The target is the nucleoid-associated protein CFH43_00168 from Pseudomonadota.

Target sequence: MKNMASMMKQAQQMQKNMQNLQAELEKHEITGSAAGNSVEVTMTCKHKITGLKIDASVVDADDIETLEDLITVAFNDAADKVETYVNTEVNKVTGGMNIPGLG

Starting antibody Fv, numbered sequentially along each chain: VH: EVQLLESGGGLVQPGGSLRLSCAASGFIIMFGSTTWVRQAPGKGLEWVSSISGTRGSTYYADSVKGRFTISRDNSKNTLYLQMNSLRAEDTAVYYCAKEDDRYPLYFGLALWGRGTLVTVSS VL: DIQMTQSPSSLSASVGDRVTITCRASQSVLFFLNWYQQKPGKAPKLLIYAANKLQSGVPSRFSGSGSGTDFTLTISSLQPEDFATYYCQQVLQWPVTFGQGTKLEIK

A model of the two together, with the target as the first chain:
């Protein structure tokens, strides 16, 4: 059985590890894409957009709606990948605990 | 700059339904967790429901499970609470609240709306 | 579920007094404990998170202490604007739960 001092030490280590992870997530970038790599959105794991690349082949002045849809797809793809990455890294720190407000 | 604004409260008979809205401005609501907290007149704070933006997981207080549904429309940057089978004990001011992204480990509700009053009465 | 019990339920104090409010959890919440201030007719305001960390913009006369099951909010020198109701909140596990509140009145 754990004693109270051991439980608090483990909780303090988790707090430190999670704070370190959050600092890393502010810098870690993930790229999503649409139509192969014709549209790419890059964002940090705190959802700051750091890049948008559009291949000229998908730009048509007579069909802006398709470009808007491709950008949306690429953005959502990046956001999904960030979510997966963050969940994986948070689970390593918490050992799979479901703490409110985490991940 | 950043704010939450609740709407949709009002007077409703027992057994009725209401849908509350919480419009977010100055940040993207799909990122992070957002919460409904209620306060009956002259009473304390009671957590009602949360939605986690990372997984879209939903959580409910036992007192509202099966009757209330939390949801989010990311295109409108808006959180909702659908309240069905309302009871007199659901009478409260309902607050929308958001944790501060700068304090990511502690579910500290740093941003609150003004609240919207729901009254369930015959 | 984790029950949070505050004491006292109410108190009166004078400007300049040192005030303490306690919060006891029915089981250990480690350091996952927040404190809120609420003035009449207003939304709550976060004061303290993680038991003892001061929220940005909160005066330094507010402090939190404790871990496990017993927690204390302290106001070192009470000011007239501190007239409010105070709530603790555990956030270790679902459902997150608030204490019943402590009403602080200025004499």
């Amino acid at each position: 059985m754990k004693n109270m001092a051991s439980m608090m030490k483990q909780a303090q280590q988790m707090q430190k590890n999670m704070q370190n992870l959050q600092a890393e997530l502010e810098k870690h970038e993930i790229t999503g894409s649409a139509a192969g790599n014709s549209v790419e959105v890059t964002m940090t794991c705190k959802h700051k957009i750091t890049g948008l690349k559009i291949d000229a082949s998908v730009v048509d002045a007579d069909d802006i709606e398709t470009l808007e849809d491709l950008i949306t797809v690429a953005f959502n793809d990046a956001a999904d990948k960030v979510e997966t990455y963050v969940n994986t890294e948070v689970n390593k720190v918490t050992g799979g605990m479901n703490i409110p407000g985490l991940g | 700059e950043v704010q939450l604004l609740e709407s949709g409260g009002g007077l409703v008979q027992p057994g009725g339904s209401l849908r509350l809205s919480c419009a977010a401005s100055g940040f993207i609501i799909m990122f992070g967790s957002t919460t409904w907290v209620r306060q009956a007149p002259g009473k304390g704070l009671e957590w009602v429901s949360s939605i986690s933006g990372t997984r879209g997981s939903t959580y409910y207080a036992d007192s509202v499970k099966g009757r209330f549904t939390i949801s989010r429309d990311n295109s409108k940057n808006t959180l909702y609470l659908q309240m069905n089978s309302l009871r007199a004990e659901d009478t409260a001011v309902y607050y929308c609240a958001k944790e501060d992204d700068r304090y990511p480990l502690y579910f500290g509700l740093a941003l609150w709306g003004r609240g919207t009053l729901v009254t369930v009465s015959s | 579920d984790i029950q949070m019990t505050q004491s006292p339920s109410s108190l009166s104090a004078s400007v300049g007094d040192r005030v303490t409010i306690t919060c006891r959890a029915s089981q250990s919440v480690l350091f996952f404990l927040n404190w809120y201030q609420q003035k009449p007719g207003k939304a709550p305001k976060l004061l303290i998170y993680a038991a003892n960390k001061l929220q940005s913009g909160v005066p330094s006369r507010f402090s939190g202490s404790g871990s496990g099951t017993d927690f204390t909010l302290t106001i070192s020198s009470l000011q007239p604007e501190d007239f409010a109701t105070y709530y603790c909140q555990q956030v270790l596990q679902w459902p997150v739960t608030f204490g019943q509140g402590t009403k602080l009145e200025i004499k």

All structures and binding changes described here come from computation, and none has been observed in an experiment.

## Step 1: Three loops

If heavy-chain S52F and R102G and light-chain Q93S are introduced, the predicted verdict for binding is severe impairment. In the parent, heavy-chain Ser52 grazes target Gly103, light-chain Gln93 grazes target Pro100, and heavy-chain Arg102 has no stable partner. The variant cannot be placed reliably, and such sparse contacts do not explain why. The starting design remains the parent.

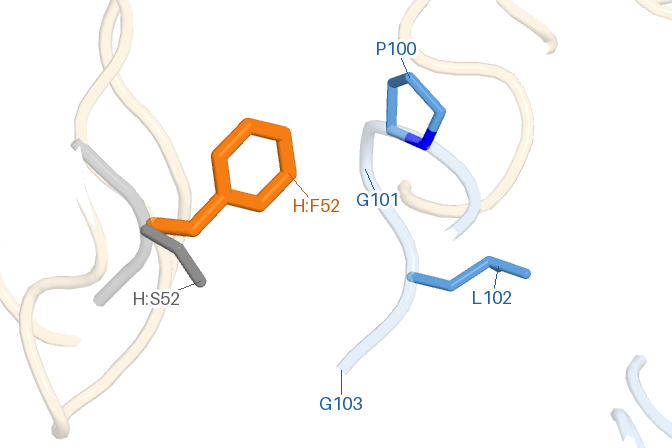
Heavy-chain S52F, overlaid on the parent's pose near target Pro100 to Gly103, with the old side chain gray, the new one orange and target residues blue. The close-ups each come from a single predicted structure, whose polar contacts are dashed; the text follows the consensus of the predictions, so the two can differ.

## Step 2: CDR-H2 and CDR-L3

Against the parent, the variant with heavy-chain R55P and light-chain W94L loses heavily on predicted affinity. Heavy-chain Arg55 makes a backbone hydrogen bond to target Glu83, and light-chain Trp94 rests against target Pro100. Proline lacks an amide hydrogen and leucine offers less surface, so either edit could explain why no dependable pose emerges. Both are dropped.

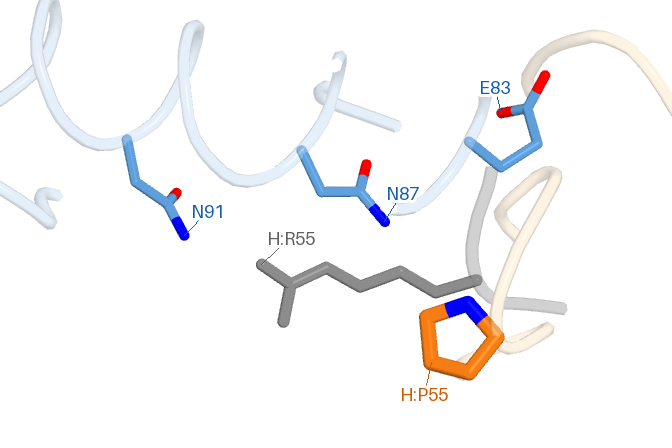
Heavy-chain R55P with target Glu83, Asn87 and Asn91.

## Step 3: CDR-H1 and CDR-H3

The binder bearing heavy-chain S33T and P104I is predicted to stick to the target better than the parent. Heavy-chain Thr33 brushes target Gly103, where serine had no lasting contact. Heavy-chain Ile104 keeps proline's light contacts with target Gln22, Gly101 and Leu102 and reaches Met18, while heavy-chain Leu105 gains target Ile99. Added nonpolar surface may help, though neither edit is isolated. This variant becomes the parent.

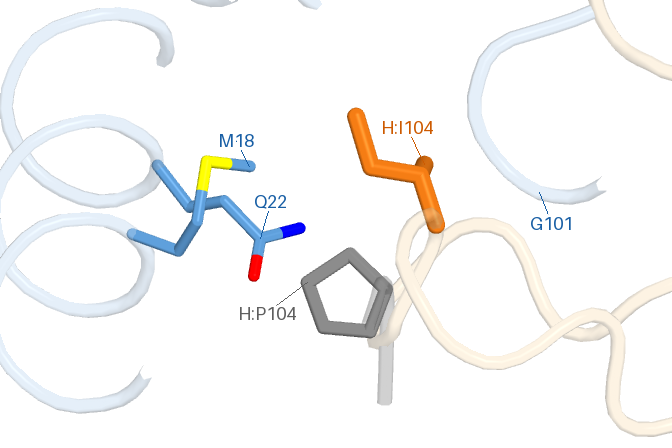
Heavy-chain P104I with target Met18, Gln22 and Gly101.

## Step 4: Heavy-chain 107

If heavy-chain F107R is introduced, the computed verdict is impairment. Phe107, in CDR-H3, lies against target Pro100 and Gly101, whereas arginine finds no steady partner. Heavy-chain Tyr59 also loses target Gly103, and heavy-chain Leu105 loses target Ile99. This target loop has no acidic side chain to pair with arginine and probably prefers a nonpolar neighbor. The parent stands.

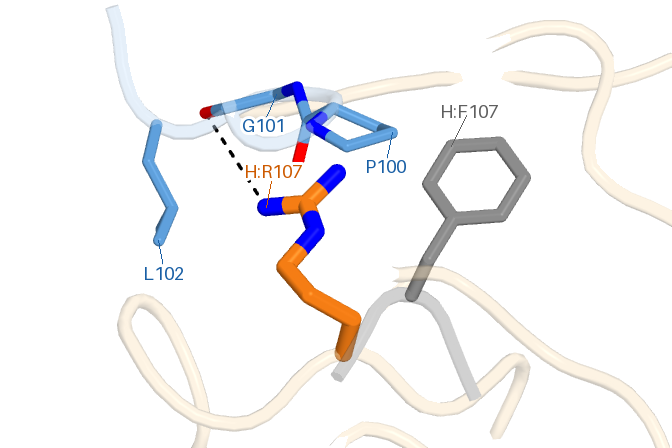
Heavy-chain F107R with target Pro100, Gly101 and Leu102.

## Step 5: Heavy-chain 31 and 54

The variant with heavy-chain F31I and T54I falls far behind the parent on predicted affinity. In CDR-H1, Phe31 sits against target His47, Phe75 and Ala79; in CDR-H2, Thr54 touches target Ala79 and hydrogen-bonds to Asp80 and Glu83. The edits remove both an aromatic ring and a hydroxyl, and either loss may be why the complex no longer settles into a credible pose. Neither is kept.

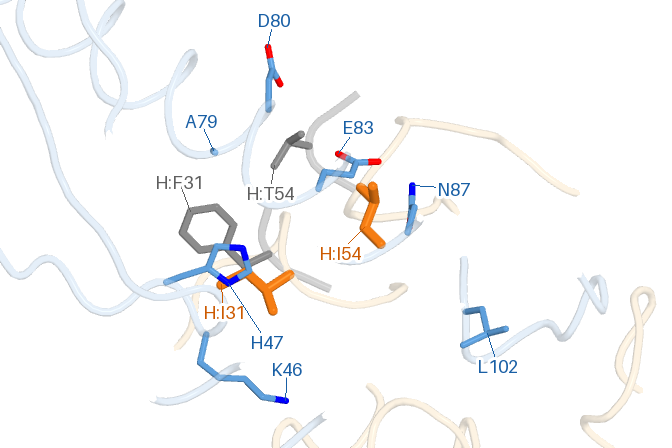
Heavy-chain T54I and F31I, overlaid on the parent's pose near target His47, Ala79, Asp80 and Glu83.

## Step 6: Heavy-chain 31

The binder bearing heavy-chain F31L is expected to hold the target less well than the parent. Leucine retains target His47 but loses Phe75 and Ala79. Because this edit is made alone, it suggests that hydrophobicity is not enough here: the broad ring spans a patch that a shorter, branched side chain cannot. Phenylalanine stays.

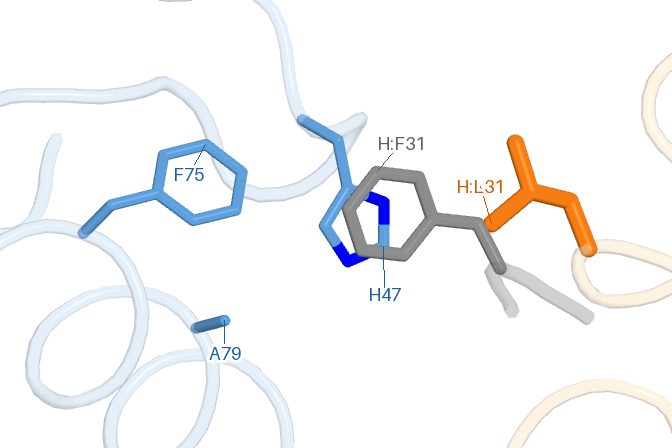
Heavy-chain F31L with target His47, Phe75 and Ala79.

## Step 7: Heavy-chain 103

With heavy-chain Y103N, the predicted verdict is improvement. Tyrosine and asparagine both merely skim target Gln22, so the local contact does not explain the gain. Elsewhere, light-chain Leu30 and Phe31 gain target Met14, and the latter also gains Met18, while heavy-chain Tyr59 and Leu105 lose target Gly103 and Ile99, respectively. The benefit may come indirectly, through a closer fit of CDR-L1 to the target helix. This variant is the new parent.

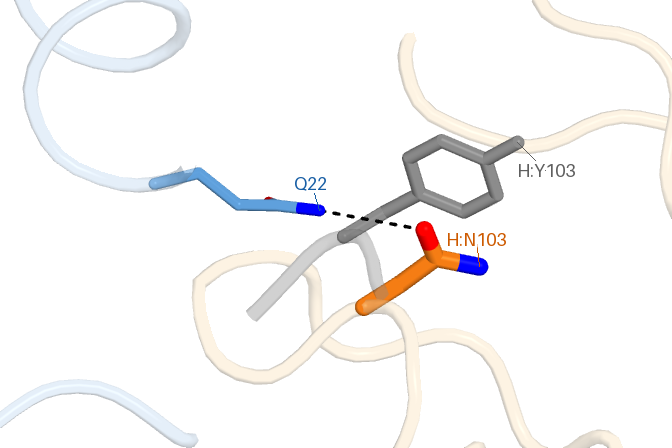
Heavy-chain Y103N with target Gln22.

## Step 8: Heavy-chain 105

Against the parent, the heavy-chain L105Y variant loses by a wide margin on modelled affinity. Leu105 nestles among target Met18, Leu21, Gln22, Leu25 and Leu102. Tyrosine gives up Leu21 and Leu25, and both light-chain Leu30 and Phe31 lose target Met14. A rigid ring with a polar tip appears to fit this largely aliphatic site poorly. The edit is discarded.

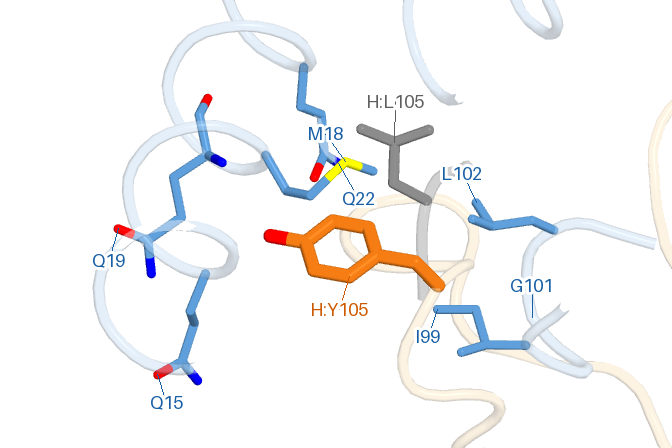
Heavy-chain L105Y with target Met18, Gln22 and Leu102.

## Step 9: CDR-L1 and CDR-L2

The binder bearing light-chain L30K, F32S and A50S is predicted to stick far less well than the parent. Light-chain Lys30 keeps target Met14 and adds Met97, and light-chain Ser50 turns a slight contact with target Gln15 into hydrogen bonds. Light-chain Ser32, however, loses phenylalanine's hold on target Met14, Met18 and Ile99. That hydrophobic loss plausibly outweighs the polar gains, although the edits are not separated. None is carried forward.

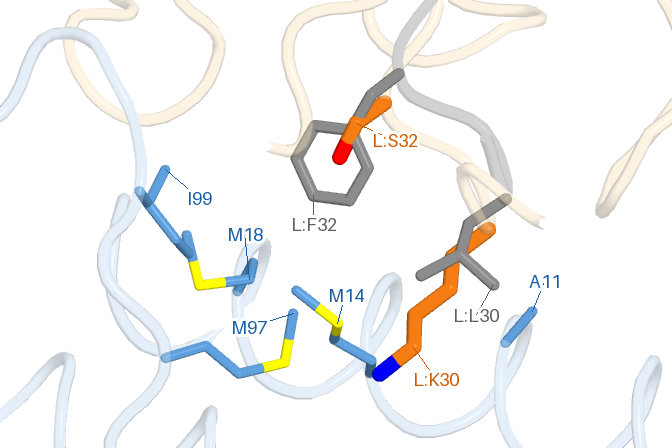
Light-chain L30K and F32S with target Met14, Met18, Met97 and Ile99.

## Step 10: Heavy-chain 31 and 54

If heavy-chain F31S and T54S are introduced, the computed verdict is severe impairment. Ser31 trades the ring's contacts with target His47, Phe75 and Ala79 for a backbone hydrogen bond to target Lys46. Ser54 retains a hydroxyl yet loses the hydrogen bonds to target Asp80 and Glu83, only brushing Glu83 and Val86. The pose shifts, suggesting that the original pair helps set the binder's position. The parent is retained.

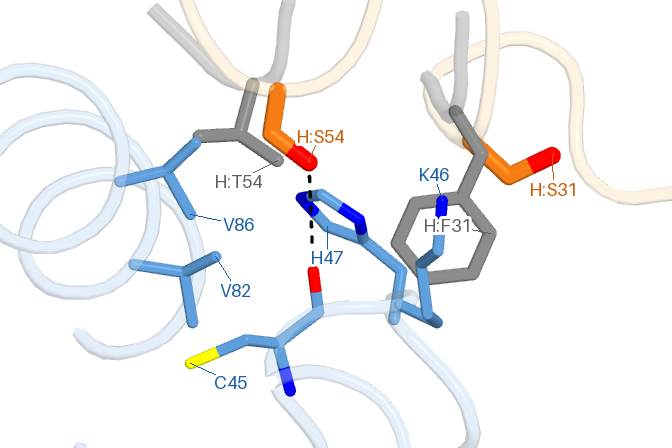
Heavy-chain T54S and F31S near target Lys46, His47 and Val86, with the old binder overlaid on the new pose.

## Step 11: CDR-H1 and CDR-H3

The variant with heavy-chain M30L, N103Y and F107P loses to the parent on predicted affinity. Heavy-chain Leu30 gives up methionine's contact with target Phe75 and only grazes Asn76. Heavy-chain Pro107 keeps target Pro100 and Gly101 and adds Leu102. The restored tyrosine still skims target Gln22, but it undoes the favorable edit of step 7, so proline cannot be singled out for blame. All are dropped.

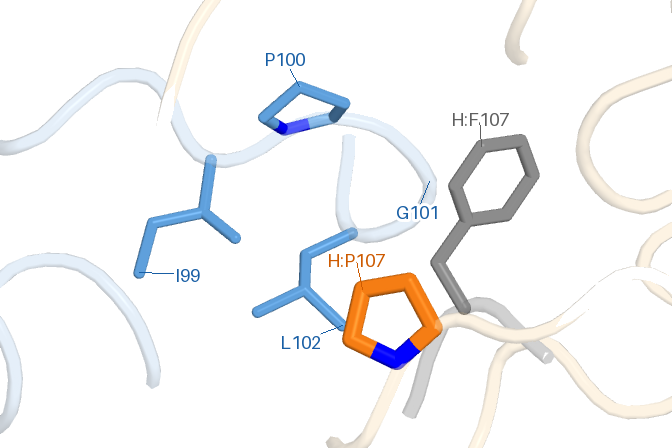
Heavy-chain F107P with target Ile99 to Leu102.

## Step 12: CDR-H3 and CDR-L3

The binder bearing heavy-chain L105W and F107M and light-chain W94L is expected to grip less well than the parent. Heavy-chain Trp105 touches target Gln15 and Met18, abandoning Leu21, Gln22, Leu25 and Leu102. Heavy-chain Met107 and light-chain Leu94 preserve their predecessors' contacts, though light-chain Val96 loses target Pro100. As in step 8, a bulky ring at heavy-chain 105 is the likeliest difficulty. The parent is unchanged.

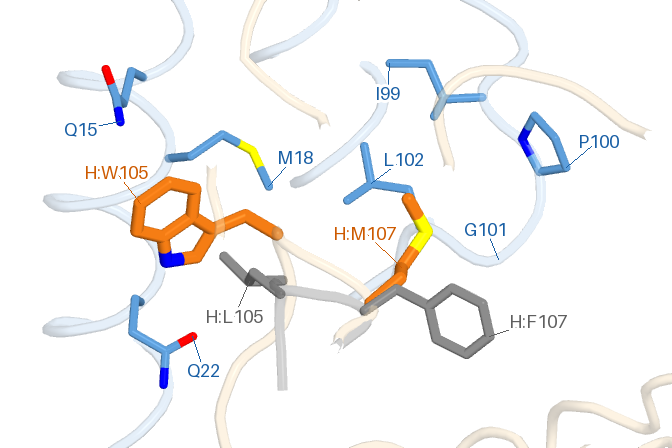
Heavy-chain L105W and F107M with target Gln15, Met18, Pro100 and Gly101.

## Step 13: CDR-H1 and CDR-L1

With heavy-chain I28V and light-chain L30F, the predicted verdict is essentially no change. Light-chain Phe30 keeps target Met14 and adds Ala11 and Met97. Heavy-chain Val28 loses isoleucine's faint contact with target Phe75, heavy-chain Phe31 loses target Ala79, and heavy-chain Thr54 loses its bond to target Asp80. Gains and losses may cancel, and the parent stays.

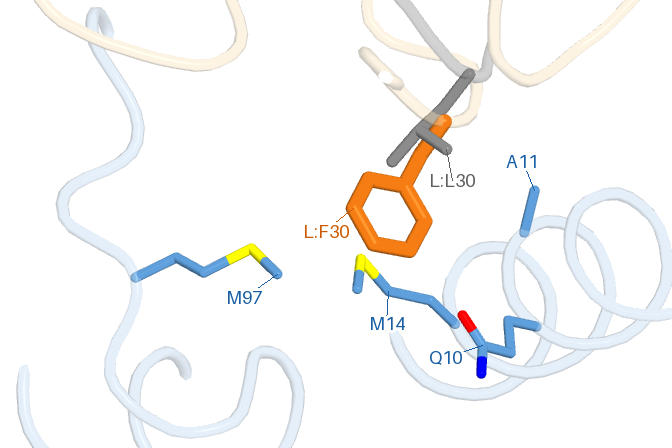
Light-chain L30F with target Ala11, Met14 and Met97.

## Step 14: Heavy-chain 103 and light-chain 30

Against the parent, the variant with heavy-chain N103V and light-chain L30H loses on computed affinity. Valine, like asparagine, only skims target Gln22. Histidine loses leucine's contact with target Met14 and just reaches Met97. A polar ring may suit these methionines poorly, but heavy-chain 103 has already shown effects that its contacts do not reveal. Neither edit is adopted.

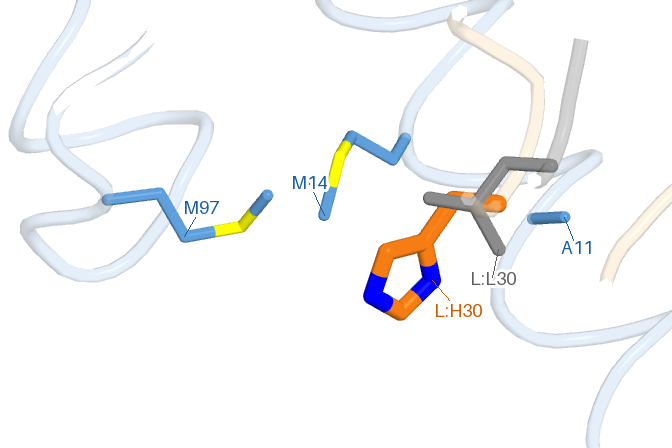
Light-chain L30H with target Ala11, Met14 and Met97.

## Step 15: Heavy-chain 31 and 54

The binder bearing heavy-chain F31S and T54V is predicted to stick far worse than the parent, and its placement is uncertain. Valine mimics threonine's shape but has no hydroxyl for target Asp80 and Glu83, while serine cannot replace the ring against target His47, Phe75 and Ala79. Since heavy-chain Thr54 has changed only alongside Phe31, its own contribution is unresolved. Both original residues stay.

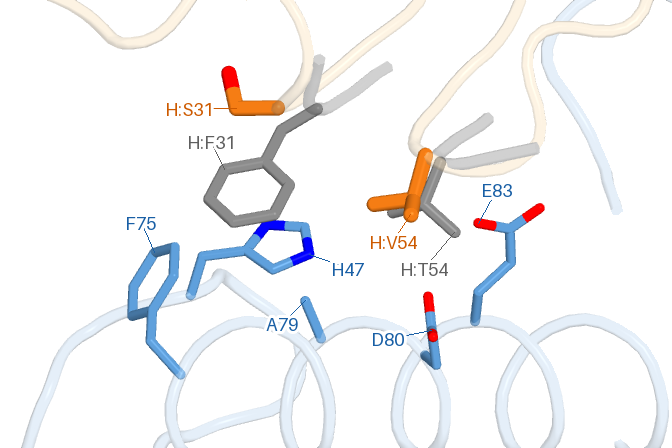
Heavy-chain T54V and F31S, overlaid on the parent's pose near target His47, Phe75, Asp80 and Glu83.

## Step 16: Heavy-chain 55 and light-chain 32

If heavy-chain R55H and light-chain F32L are introduced, the modelled verdict is impairment. Heavy-chain Arg55 forms a salt bridge with target Glu83 and a hydrogen bond to Thr84; histidine, shorter and mostly neutral, bonds to Asp80 instead. Light-chain Leu32 keeps target Ile99 but loses Met14 and Met18. Either the lost charge pair or the reduced hydrophobic cover could be responsible. The parent stands.

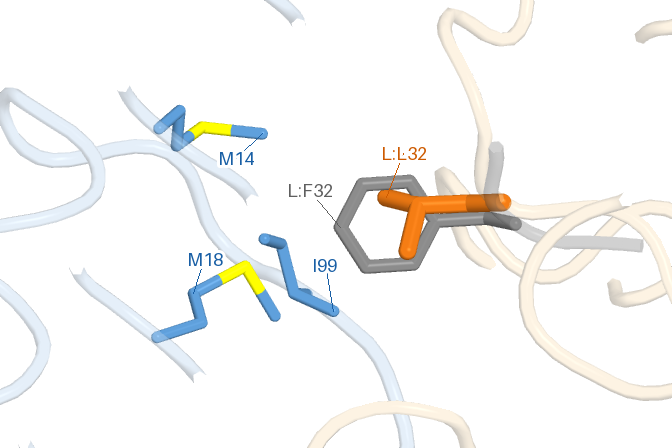
Light-chain F32L with target Met14, Met18 and Ile99.

## Step 17: CDR-H3 and CDR-L3

Against the parent, the variant with heavy-chain I104Y and F107L and light-chain Q93S wins on predicted affinity. Heavy-chain Ile104 has come to lie against target Leu25 and Lys46; tyrosine contacts Lys46 and His47 and makes a backbone hydrogen bond to Gln22. Heavy-chain Leu107 keeps target Pro100 but not Gly101, and light-chain Ser93 grazes that proline as glutamine did. Heavy-chain Leu105 exchanges target Met18 for Val90, while heavy-chain Tyr106 picks up Met18. The new tyrosine is a plausible source of the gain, though it is not isolated. All three edits are kept.

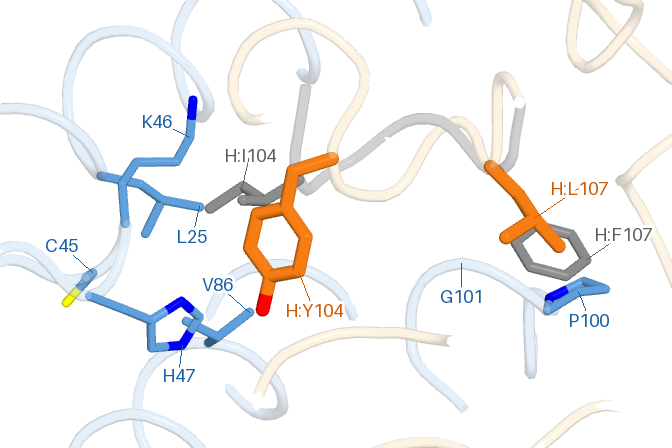
Heavy-chain I104Y and F107L with target Leu25, Lys46, His47 and Pro100.

## What the target wants

The best design carries heavy-chain S33T, Y103N, P104Y and F107L and light-chain Q93S. It is predicted to bind far better than the starting design, with a confidently modelled interface.

Final sequence: VH: EVQLLESGGGLVQPGGSLRLSCAASGFIIMFGTTTWVRQAPGKGLEWVSSISGTRGSTYYADSVKGRFTISRDNSKNTLYLQMNSLRAEDTAVYYCAKEDDRNYLYLGLALWGRGTLVTVSS VL: DIQMTQSPSSLSASVGDRVTITCRASQSVLFFLNWYQQKPGKAPKLLIYAANKLQSGVPSRFSGSGSGTDFTLTISSLQPEDFATYYCQQVLSWPVTFGQGTKLEIK

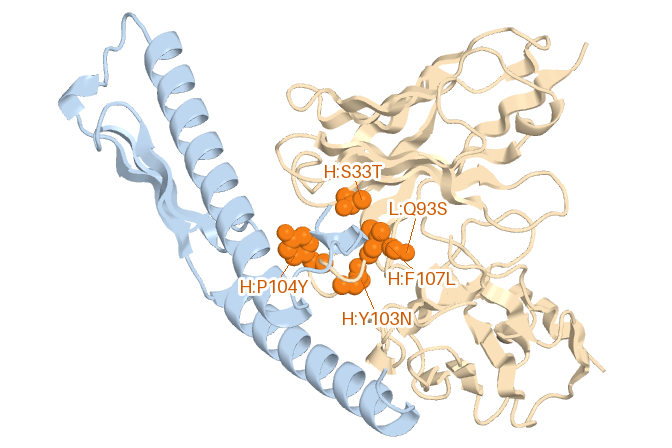
The final complex, with the target pale blue, the binder pale orange and side chains that differ from the start as orange spheres.

Single edits give the clearest guidance. The predictions favor phenylalanine at heavy-chain 31, against target His47, Phe75 and Ala79, and leucine at heavy-chain 105, which ends among target Val86, Val90 and Leu102. They prefer asparagine to tyrosine at heavy-chain 103. Heavy-chain 107 appears to need a nonpolar side chain, such as leucine or phenylalanine, against target Pro100.

On the less direct evidence of combined edits, they favor heavy-chain Thr54 and Arg55 by the acidic target Asp80 and Glu83, heavy-chain Tyr104 by target Lys46 and His47, and light-chain Leu30 (or phenylalanine) and Phe32 by target Met14 and Ile99. They argue against shrinking heavy-chain Phe31 or light-chain Phe32, placing a bulky ring at heavy-chain 105 or arginine at heavy-chain 107, and giving up broad hydrophobic contact for new hydrogen bonds.